# Mutation rounds on an antibody Fv against a Helicobacter CheX-like protein

The target was the chemotaxis phosphatase CheX-like domain-containing protein from Helicobacter.

Target sequence: MEVIKESFFEVIKDSISVKPEESIIPLKKGYLTSIEMIGRETNVLLVFNKPFLKTMCLNFLGDENPSDDALEDMARELANLTVGHAKVIAQERKINFNISTPEFLGIRVIKDYDQGIHFRLKGSGHCSIFLRSSK

Starting Fv, numbered sequentially along each chain: VH: EVQLVESGGGLVQPGGSLRLSCAASGFFFSISYMNWVRQAPGKGLEWVGQIENKYFLYTTHYAESVKGRFTISRDDSKNSLYLQMNSLKTEDTAVYYCALQLNKFSGFDYWGQGTTVTVSS VL: DIVMTQTPLSLSVTPGQPASISCKSSQSLVDSDGDNVLNWVLQKPGQSPQRLIYEASNRFSGVPDRFSGSGSGTDFTLKISRVEAEDVGVYYCMQSYDGYTFGQGTKLEIK

Predicted complex (target, then binder):
Amino acid sequence: MEVIKESFFEVIKDSISVKPEESIIPLKKGYLTSIEMIGRETNVLLVFNKPFLKTMCLNFLGDENPSDDALEDMARELANLTVGHAKVIAQERKINFNISTPEFLGIRVIKDYDQGIHFRLKGSGHCSIFLRSSK
Amino acid sequence: EVQLVESGGGLVQPGGSLRLSCAASGFFFSISYMNWVRQAPGKGLEWVGQIENKYFLYTTHYAESVKGRFTISRDDSKNSLYLQMNSLKTEDTAVYYCALQLNKFSGFDYWGQGTTVTVSS
Amino acid sequence: DIVMTQTPLSLSVTPGQPASISCKSSQSLVDSDGDNVLNWVLQKPGQSPQRLIYEASNRFSGVPDRFSGSGSGTDFTLKISRVEAEDVGVYYCMQSYDGYTFGQGTKLEIK
Repeated sequence: MEVIKESFFEVIKDSISVKPEESIIPLKKGYLTSIEMIGRETNVLLVFNKPFLKTMCLNFLGDENPSDDALEDMARELANLTVGHAKVIAQERKINFNISTPEFLGIRVIKDYDQGIHFRLKGSGHCSIFLRSSK
Repeated sequence: EVQLVESGGGLVQPGGSLRLSCAASGFFFSISYMNWVRQAPGKGLEWVGQIENKYFLYTTHYAESVKGRFTISRDDSKNSLYLQMNSLKTEDTAVYYCALQLNKFSGFDYWGQGTTVTVSS
Repeated sequence: DIVMTQTPLSLSVTPGQPASISCKSSQSLVDSDGDNVLNWVLQKPGQSPQRLIYEASNRFSGVPDRFSGSGSGTDFTLKISRVEAEDVGVYYCMQSYDGYTFGQGTKLEIK
């Protein structure tokens, strides 16, 4: 979880020039993307609300009015960047794992997870990152 | 709003060197995956190589036909992509495009206008 | 290397009629998540290439809905339901499963 948190802060800060605020309030419903940590039997679940994804589309692409497909693509890329960079950070600390391609699972409610970290942007953008055993 | 502008093409003799540049604007360059693609006169498209973003340590990948001769680099502070071409061959004669890939799951999202490299004695 | 084979290499179509382009890969393009990592690209006369389709069937933003992609594994198809004059150019498939490899191109002309 700690390397995932470090990666997320770095990616978001670089992208929008401000750090996201850590929150104790989980976002359990939203745009859900899953990526597996292969060999660790763990899924990383990223949940974004629409304002969060719109902010990222604006800052990454200059897209002020993203389509539903653009929001889905953004959710998958944020998962790839976050967990992929976490893999790089972990390798520097002699922790190795592989990752799957991220999969967009729709607008879903998360009910079962082992750990979670939660973030918000200035305004109404929220994200949560959950770990769940892949069994 | 996305713009990619290649430059640095020209005429060069076999065995020579040339450096191409691609100036980028209208998007957050630092997250991008940047590619070079070439097109020989009257021929199809050929991928040359890729450089990943900082989050993947700027890792580079090359087509076998150019490996060891071409080097891709980028400068995120200048929104610029580069292609250093050494030991040029007549087979390297082509229009060279820079191509933007905004994420790993979509193909090449935007292409520049190209710059022409002619390798001729 | 993954070889991409397009058929036909040239196609002449009356405006308003459908067109279909086939692309075959030398090996499966299905990744570990079950996605087909195949793309379609158009190069209009005198222009640089432009995006059409990714992941076999997903249109990029701004691509008209008369363009559709289908297929899985090694066999893929690009269809144009009603060809318009602006559709002329060379169509390439491109695999992005292992590196990047283009097909030979299919030249679309208006009759």

All structures and binding outcomes here were computed, and none came from an assay.

## Round 1: VH Phe28 to Lys

This mutation was predicted to make the Fv a looser binder than the starting design, which remained the working design. In CDR-H1, Phe28 had rested against target Asp14, Ser15 and Phe60, with a backbone-to-backbone hydrogen bond to Phe60. The lysine variant could not be placed reliably, perhaps because a flexible, charged chain replaced aromatic packing poorly.

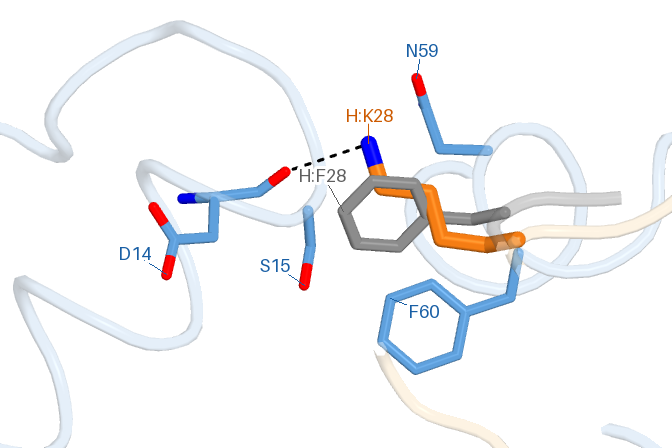
VH Phe28 (gray) to Lys (orange), with target Asp14, Ser15, Asn59 and Phe60 in blue. Only one of the repeated predictions is pictured each time, with dashes for its possible hydrogen bonds; a bond that most other predictions lack is treated as absent in the text.

## Round 2: VH Phe56 to His

Predicted affinity for VH Phe56 to His was classed as compromised, and the mutation was dropped. Phe56, in CDR-H2, had lain over target Gly84, where the lack of a side chain exposes the helix surface. The variant's binding geometry was uncertain, but a smaller, more polar ring may have covered that patch less well.

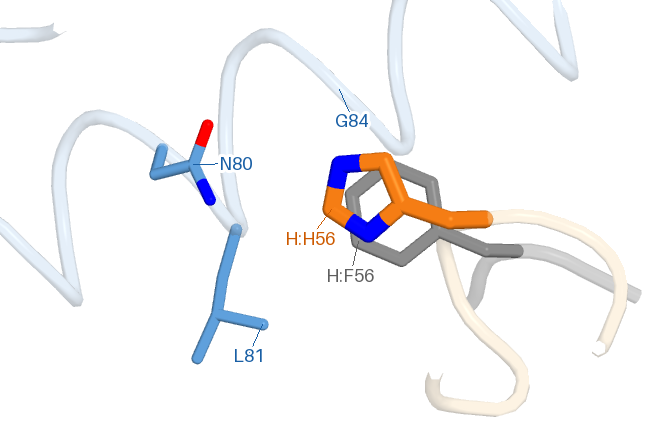
VH Phe56 to His, beside target Asn80, Leu81 and Gly84.

## Round 3: VH Phe105 to Pro

Taken alone, the Pro105 variant was expected to bind less tightly than the working design and was set aside. The CDR-H3 phenylalanine had contacted target Asn80, Thr101 and Pro102. No dependable complex emerged with proline, which plausibly both removed packing surface and constrained the loop.

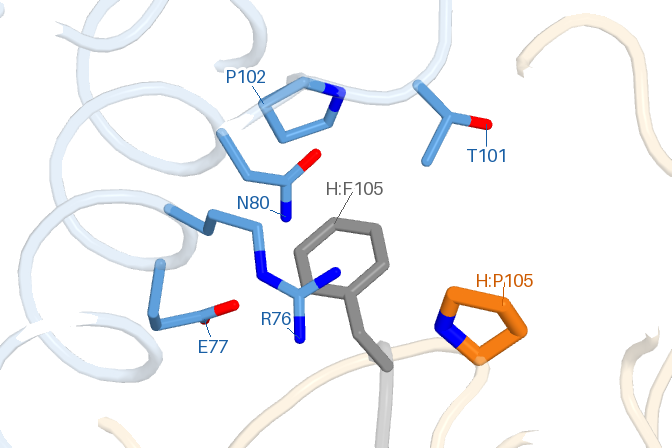
VH Phe105 to Pro, overlaid on the earlier design's pose near target Asn80, Thr101 and Pro102.

## Round 4: VH Lys104 to Pro

The computed annotation for VH Lys104 to Pro was affinity-reducing, so lysine stayed. This CDR-H3 residue had hydrogen-bonded to target Glu77 through its backbone. The variant's contacts were unresolved, but proline lacks an amide hydrogen and restricts backbone angles, and either could have disturbed that bond.

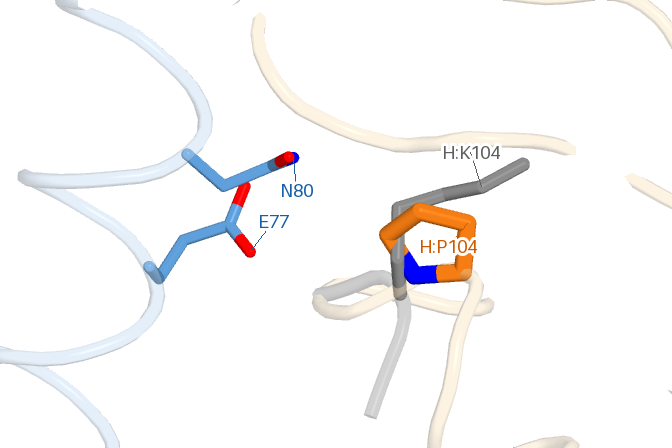
VH Lys104 to Pro, with target Glu77 and Asn80.

## Round 5: VL Asp33 to Asn

By prediction, this mutation likely made the Fv a tighter binder, and it entered the working design. Asp33, in CDR-L1, had leaned on target Thr101. Asparagine instead hydrogen-bonded to the backbone of target Pro102 and packed against Glu103. The neutral amide probably helped by supplying a hydrogen-bond donor and removing a negative charge beside a glutamate.

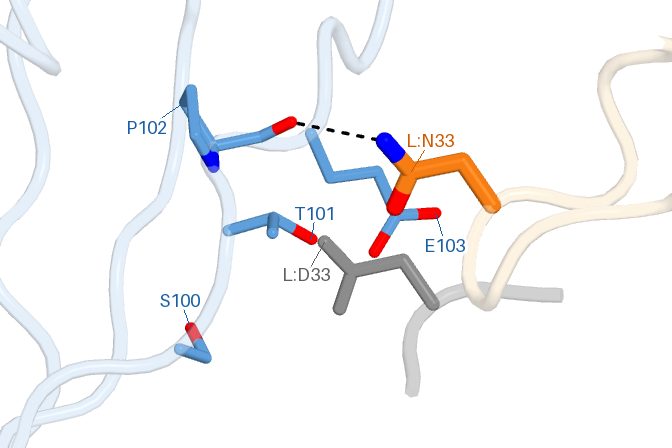
VL Asp33 to Asn, alongside target Ser100, Thr101, Pro102 and Glu103.

## Round 6: VH Phe56 to Met

Modelled affinity for VH Phe56 to Met was classed as severely compromised relative to the new working design, which kept phenylalanine. The ring's contact with target Gly84 gave way to an uncertain placement. Since both histidine and the hydrophobic methionine fell short, the site seemed to prefer a side chain both flat and nonpolar.

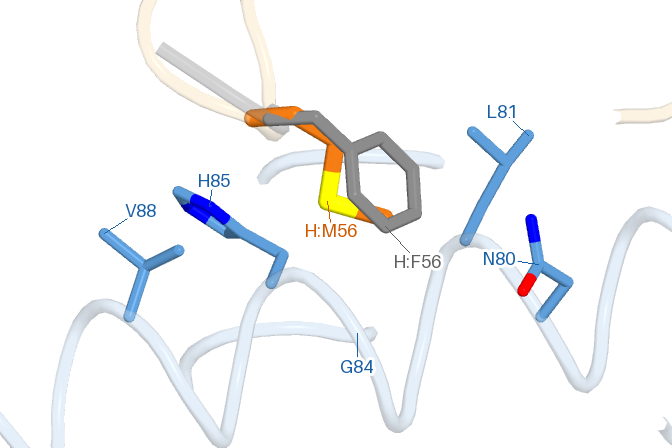
VH Phe56 to Met, near target Asn80, Gly84, His85 and Val88.

## Round 7: VH Phe28 to Pro

On its own, Pro28 was predicted to leave the Fv bound far less tightly, and it was discarded. The variant had no trustworthy binding arrangement. Proline presumably could not span target Asp14, Ser15 and Phe60 as phenylalanine had, and may also have upset the backbone hydrogen bond.

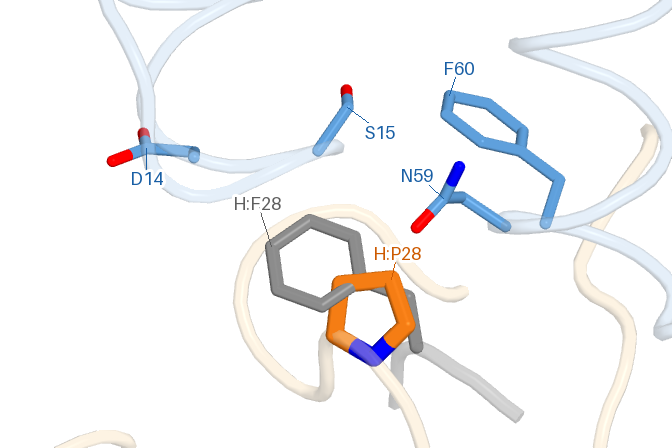
VH Phe28 to Pro, with target Asp14, Ser15, Asn59 and Phe60.

## Round 8: VH Phe28 to Thr

The prediction marked VH Phe28 to Thr as strongly affinity-reducing, and the working design stood. Again the complex was poorly defined. Threonine has an ordinary backbone that could in principle still bond to target Phe60, so the three substitutions together pointed to the missing aromatic ring as their shared problem.

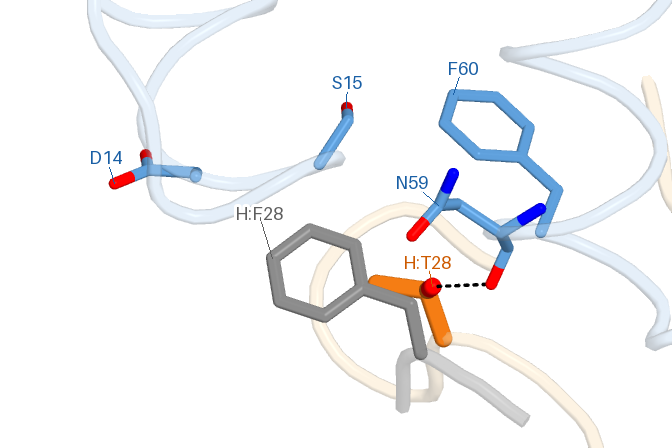
VH Phe28 to Thr, beside target Asp14, Ser15, Asn59 and Phe60.

## Round 9: VH Leu102 to Tyr

This CDR-H3 mutation was computed to make a looser binder and was not retained. Leucine and tyrosine both packed against target Leu61, so the contacts did not explain the difference. One possibility was a cost for placing a polar hydroxyl near a hydrophobic patch.

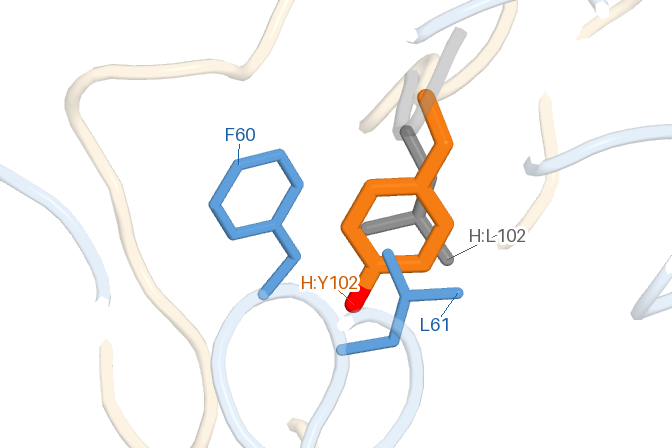
VH Leu102 to Tyr, next to target Phe60 and Leu61.

## Round 10: VH Asn53 to Tyr

Predicted affinity for VH Asn53 to Tyr was heavily compromised, so asparagine remained. This CDR-H2 residue had only grazed target Leu81, yet the variant yielded no convincing complex. So slight a contact explained little, though a bulky ring may have crowded the interface or reshaped the loop.

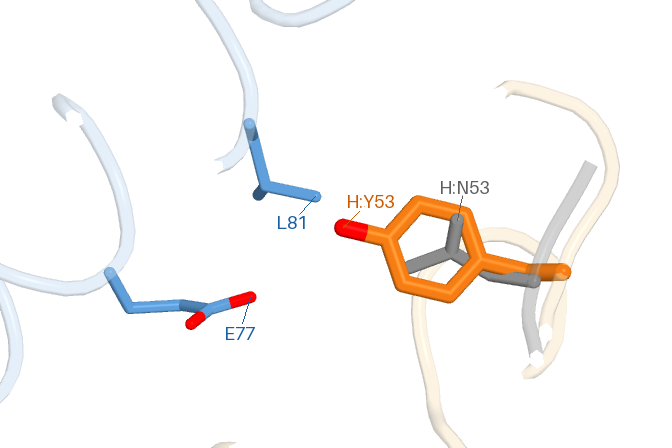
VH Asn53 to Tyr, superimposed on the earlier design's pose by target Glu77 and Leu81.

## Round 11: VH Tyr55 to Lys

Taken alone, the Lys55 variant was expected to bind much less tightly and was rejected. Tyr55, in CDR-H2, had packed against target Val11, Asp14 and His85, hydrogen-bonding to Asp14 and, through its backbone, to His85. Lysine's contacts could not be assigned with confidence. Any attraction to Asp14 apparently failed to replace the ring's combined packing and hydrogen bonding.

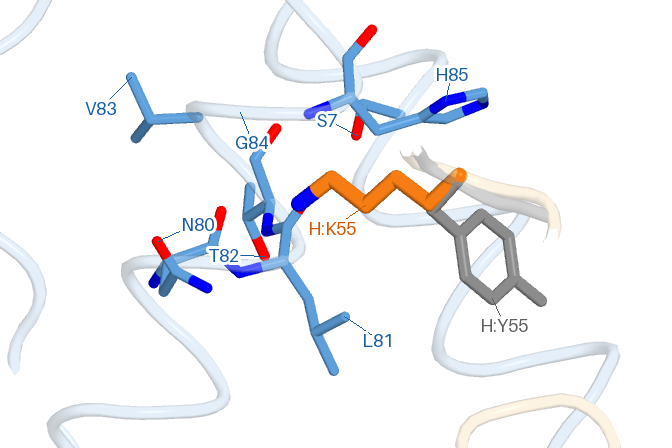
VH Tyr55 to Lys, overlaid on the earlier design's pose, with target residues including Ser7, Leu81, Gly84 and His85.

## Round 12: VH Leu102 to Phe

The computed annotation for VH Leu102 to Phe was affinity-enhancing, and it joined VL Asn33 in the working design. The partner was still target Leu61, which the larger nonpolar side chain may have covered more fully. The contrast with tyrosine suggested that the hydroxyl, rather than ring size, had been the liability.

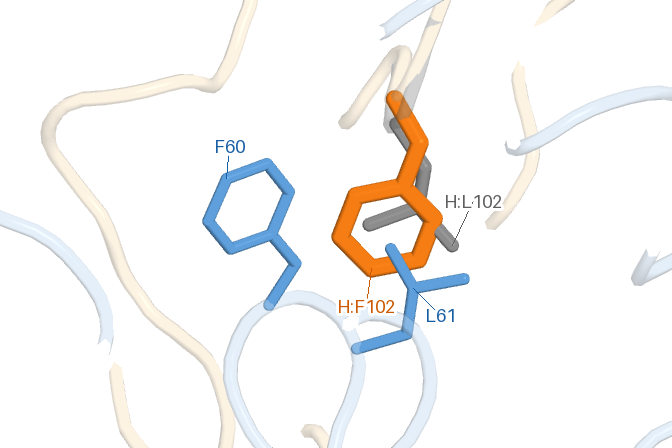
VH Leu102 to Phe, next to target Phe60 and Leu61.

## Round 13: VL Asp35 to Tyr

This CDR-L1 mutation was predicted to make the Fv a far tighter binder and was carried forward. Aspartate had scarcely reached target Arg76. Tyrosine packed against target Arg76 and Glu103 and hydrogen-bonded to the backbone of Phe104. Its longer reach, and the removal of a negative charge near Glu103, probably both contributed.

Other contacts shifted too. VH Phe105 gained packing against target Asp73, while VL Asn33 exchanged its hydrogen bond to the target's Pro102 backbone for one to Thr101.

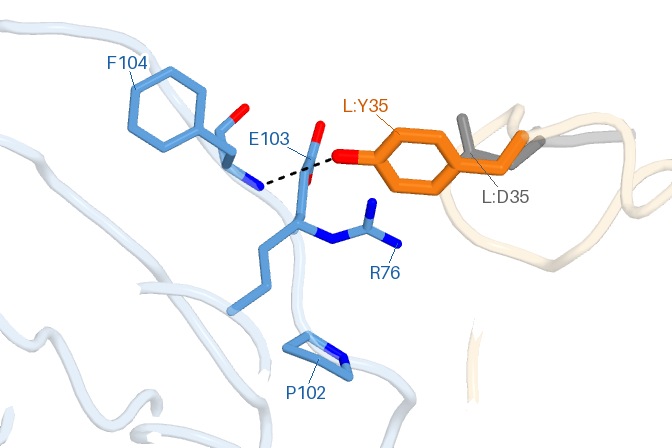
VL Asp35 to Tyr, among target Arg76, Pro102, Glu103 and Phe104.

## Round 14: VL Glu55 to Thr

Modelled affinity for VL Glu55 to Thr was classed as severely compromised, and glutamate was kept. The CDR-L2 glutamate had formed a salt bridge with target Arg76, whereas the short, neutral threonine made no lasting contact. VH Asn103 also lost its packing against target Glu77, as did VH Phe105 against Asp73 and Glu77. The salt bridge may therefore have helped seat CDR-H3.

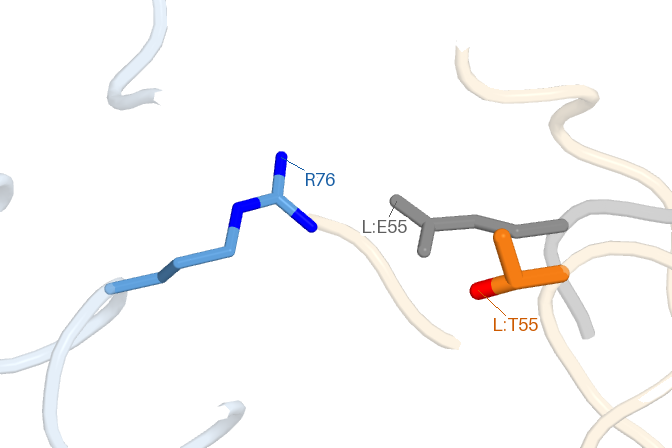
VL Glu55 to Thr, with target Arg76.

## Round 15: VH Tyr33 to Lys

By itself, the Lys33 variant was predicted to bind far less tightly, leaving the working design unchanged. Tyr33, in CDR-H1, had hydrogen-bonded to target Glu77 and Asn80 while resting against Glu77. Lysine held no consistent contact despite its complementary charge, suggesting that the site needed a hydroxyl positioned by a rigid ring.

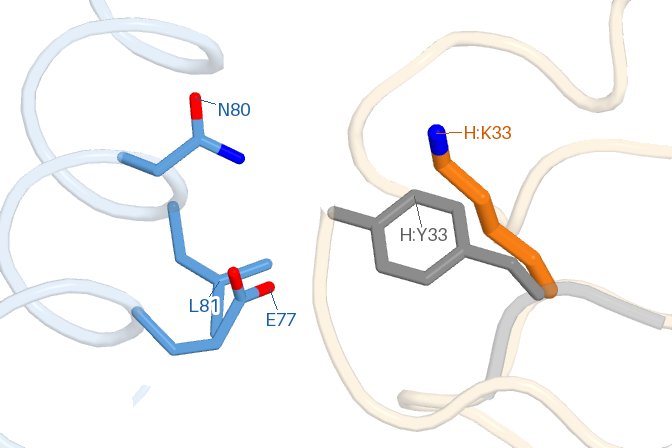
VH Tyr33 to Lys, near target Glu77, Asn80 and Leu81.

## The resulting design

The best design came from round 13 and carried VL Asp33 to Asn, VH Leu102 to Phe and VL Asp35 to Tyr. Its predicted binding was far better than the start's, and its interface was modelled with confidence.

Final sequence: VH: EVQLVESGGGLVQPGGSLRLSCAASGFFFSISYMNWVRQAPGKGLEWVGQIENKYFLYTTHYAESVKGRFTISRDDSKNSLYLQMNSLKTEDTAVYYCALQFNKFSGFDYWGQGTTVTVSS VL: DIVMTQTPLSLSVTPGQPASISCKSSQSLVDSNGYNVLNWVLQKPGQSPQRLIYEASNRFSGVPDRFSGSGSGTDFTLKISRVEAEDVGVYYCMQSYDGYTFGQGTKLEIK

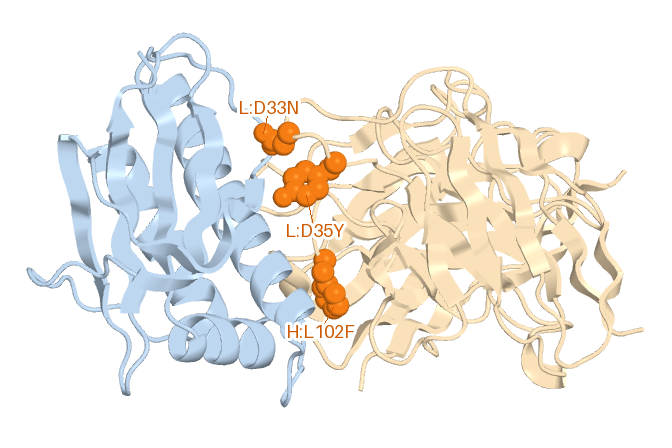
The whole final complex, with the target pale blue, the Fv pale orange and side chains differing from the start as orange spheres.

## What this target wants from a binder

The predictions favored aromatic side chains across the target's helical face: VH Phe28 at target Asp14, Ser15 and Phe60, VH Phe56 over Gly84, VH Phe102 against Leu61, and VH Phe105 among Asp73, Arg76, Glu77 and the loop residue Pro102. Tyrosine was favored where its ring could pack and it could also hydrogen-bond: VH Tyr33 to target Glu77 and Asn80, VH Tyr55 to Asp14, and VL Tyr35 to the Phe104 backbone. The preferred polar partners were a neutral amide at VL position 33, near target Thr101 and Glu103, and a glutamate at VL position 55 to pair with target Arg76.

The predictions disfavored trading interface rings for lysine, even beside acidic target residues, and placing proline at VH positions 28, 104 or 105. They also argued against tyrosine at VH positions 53 and 102, and against giving up the salt bridge to target Arg76.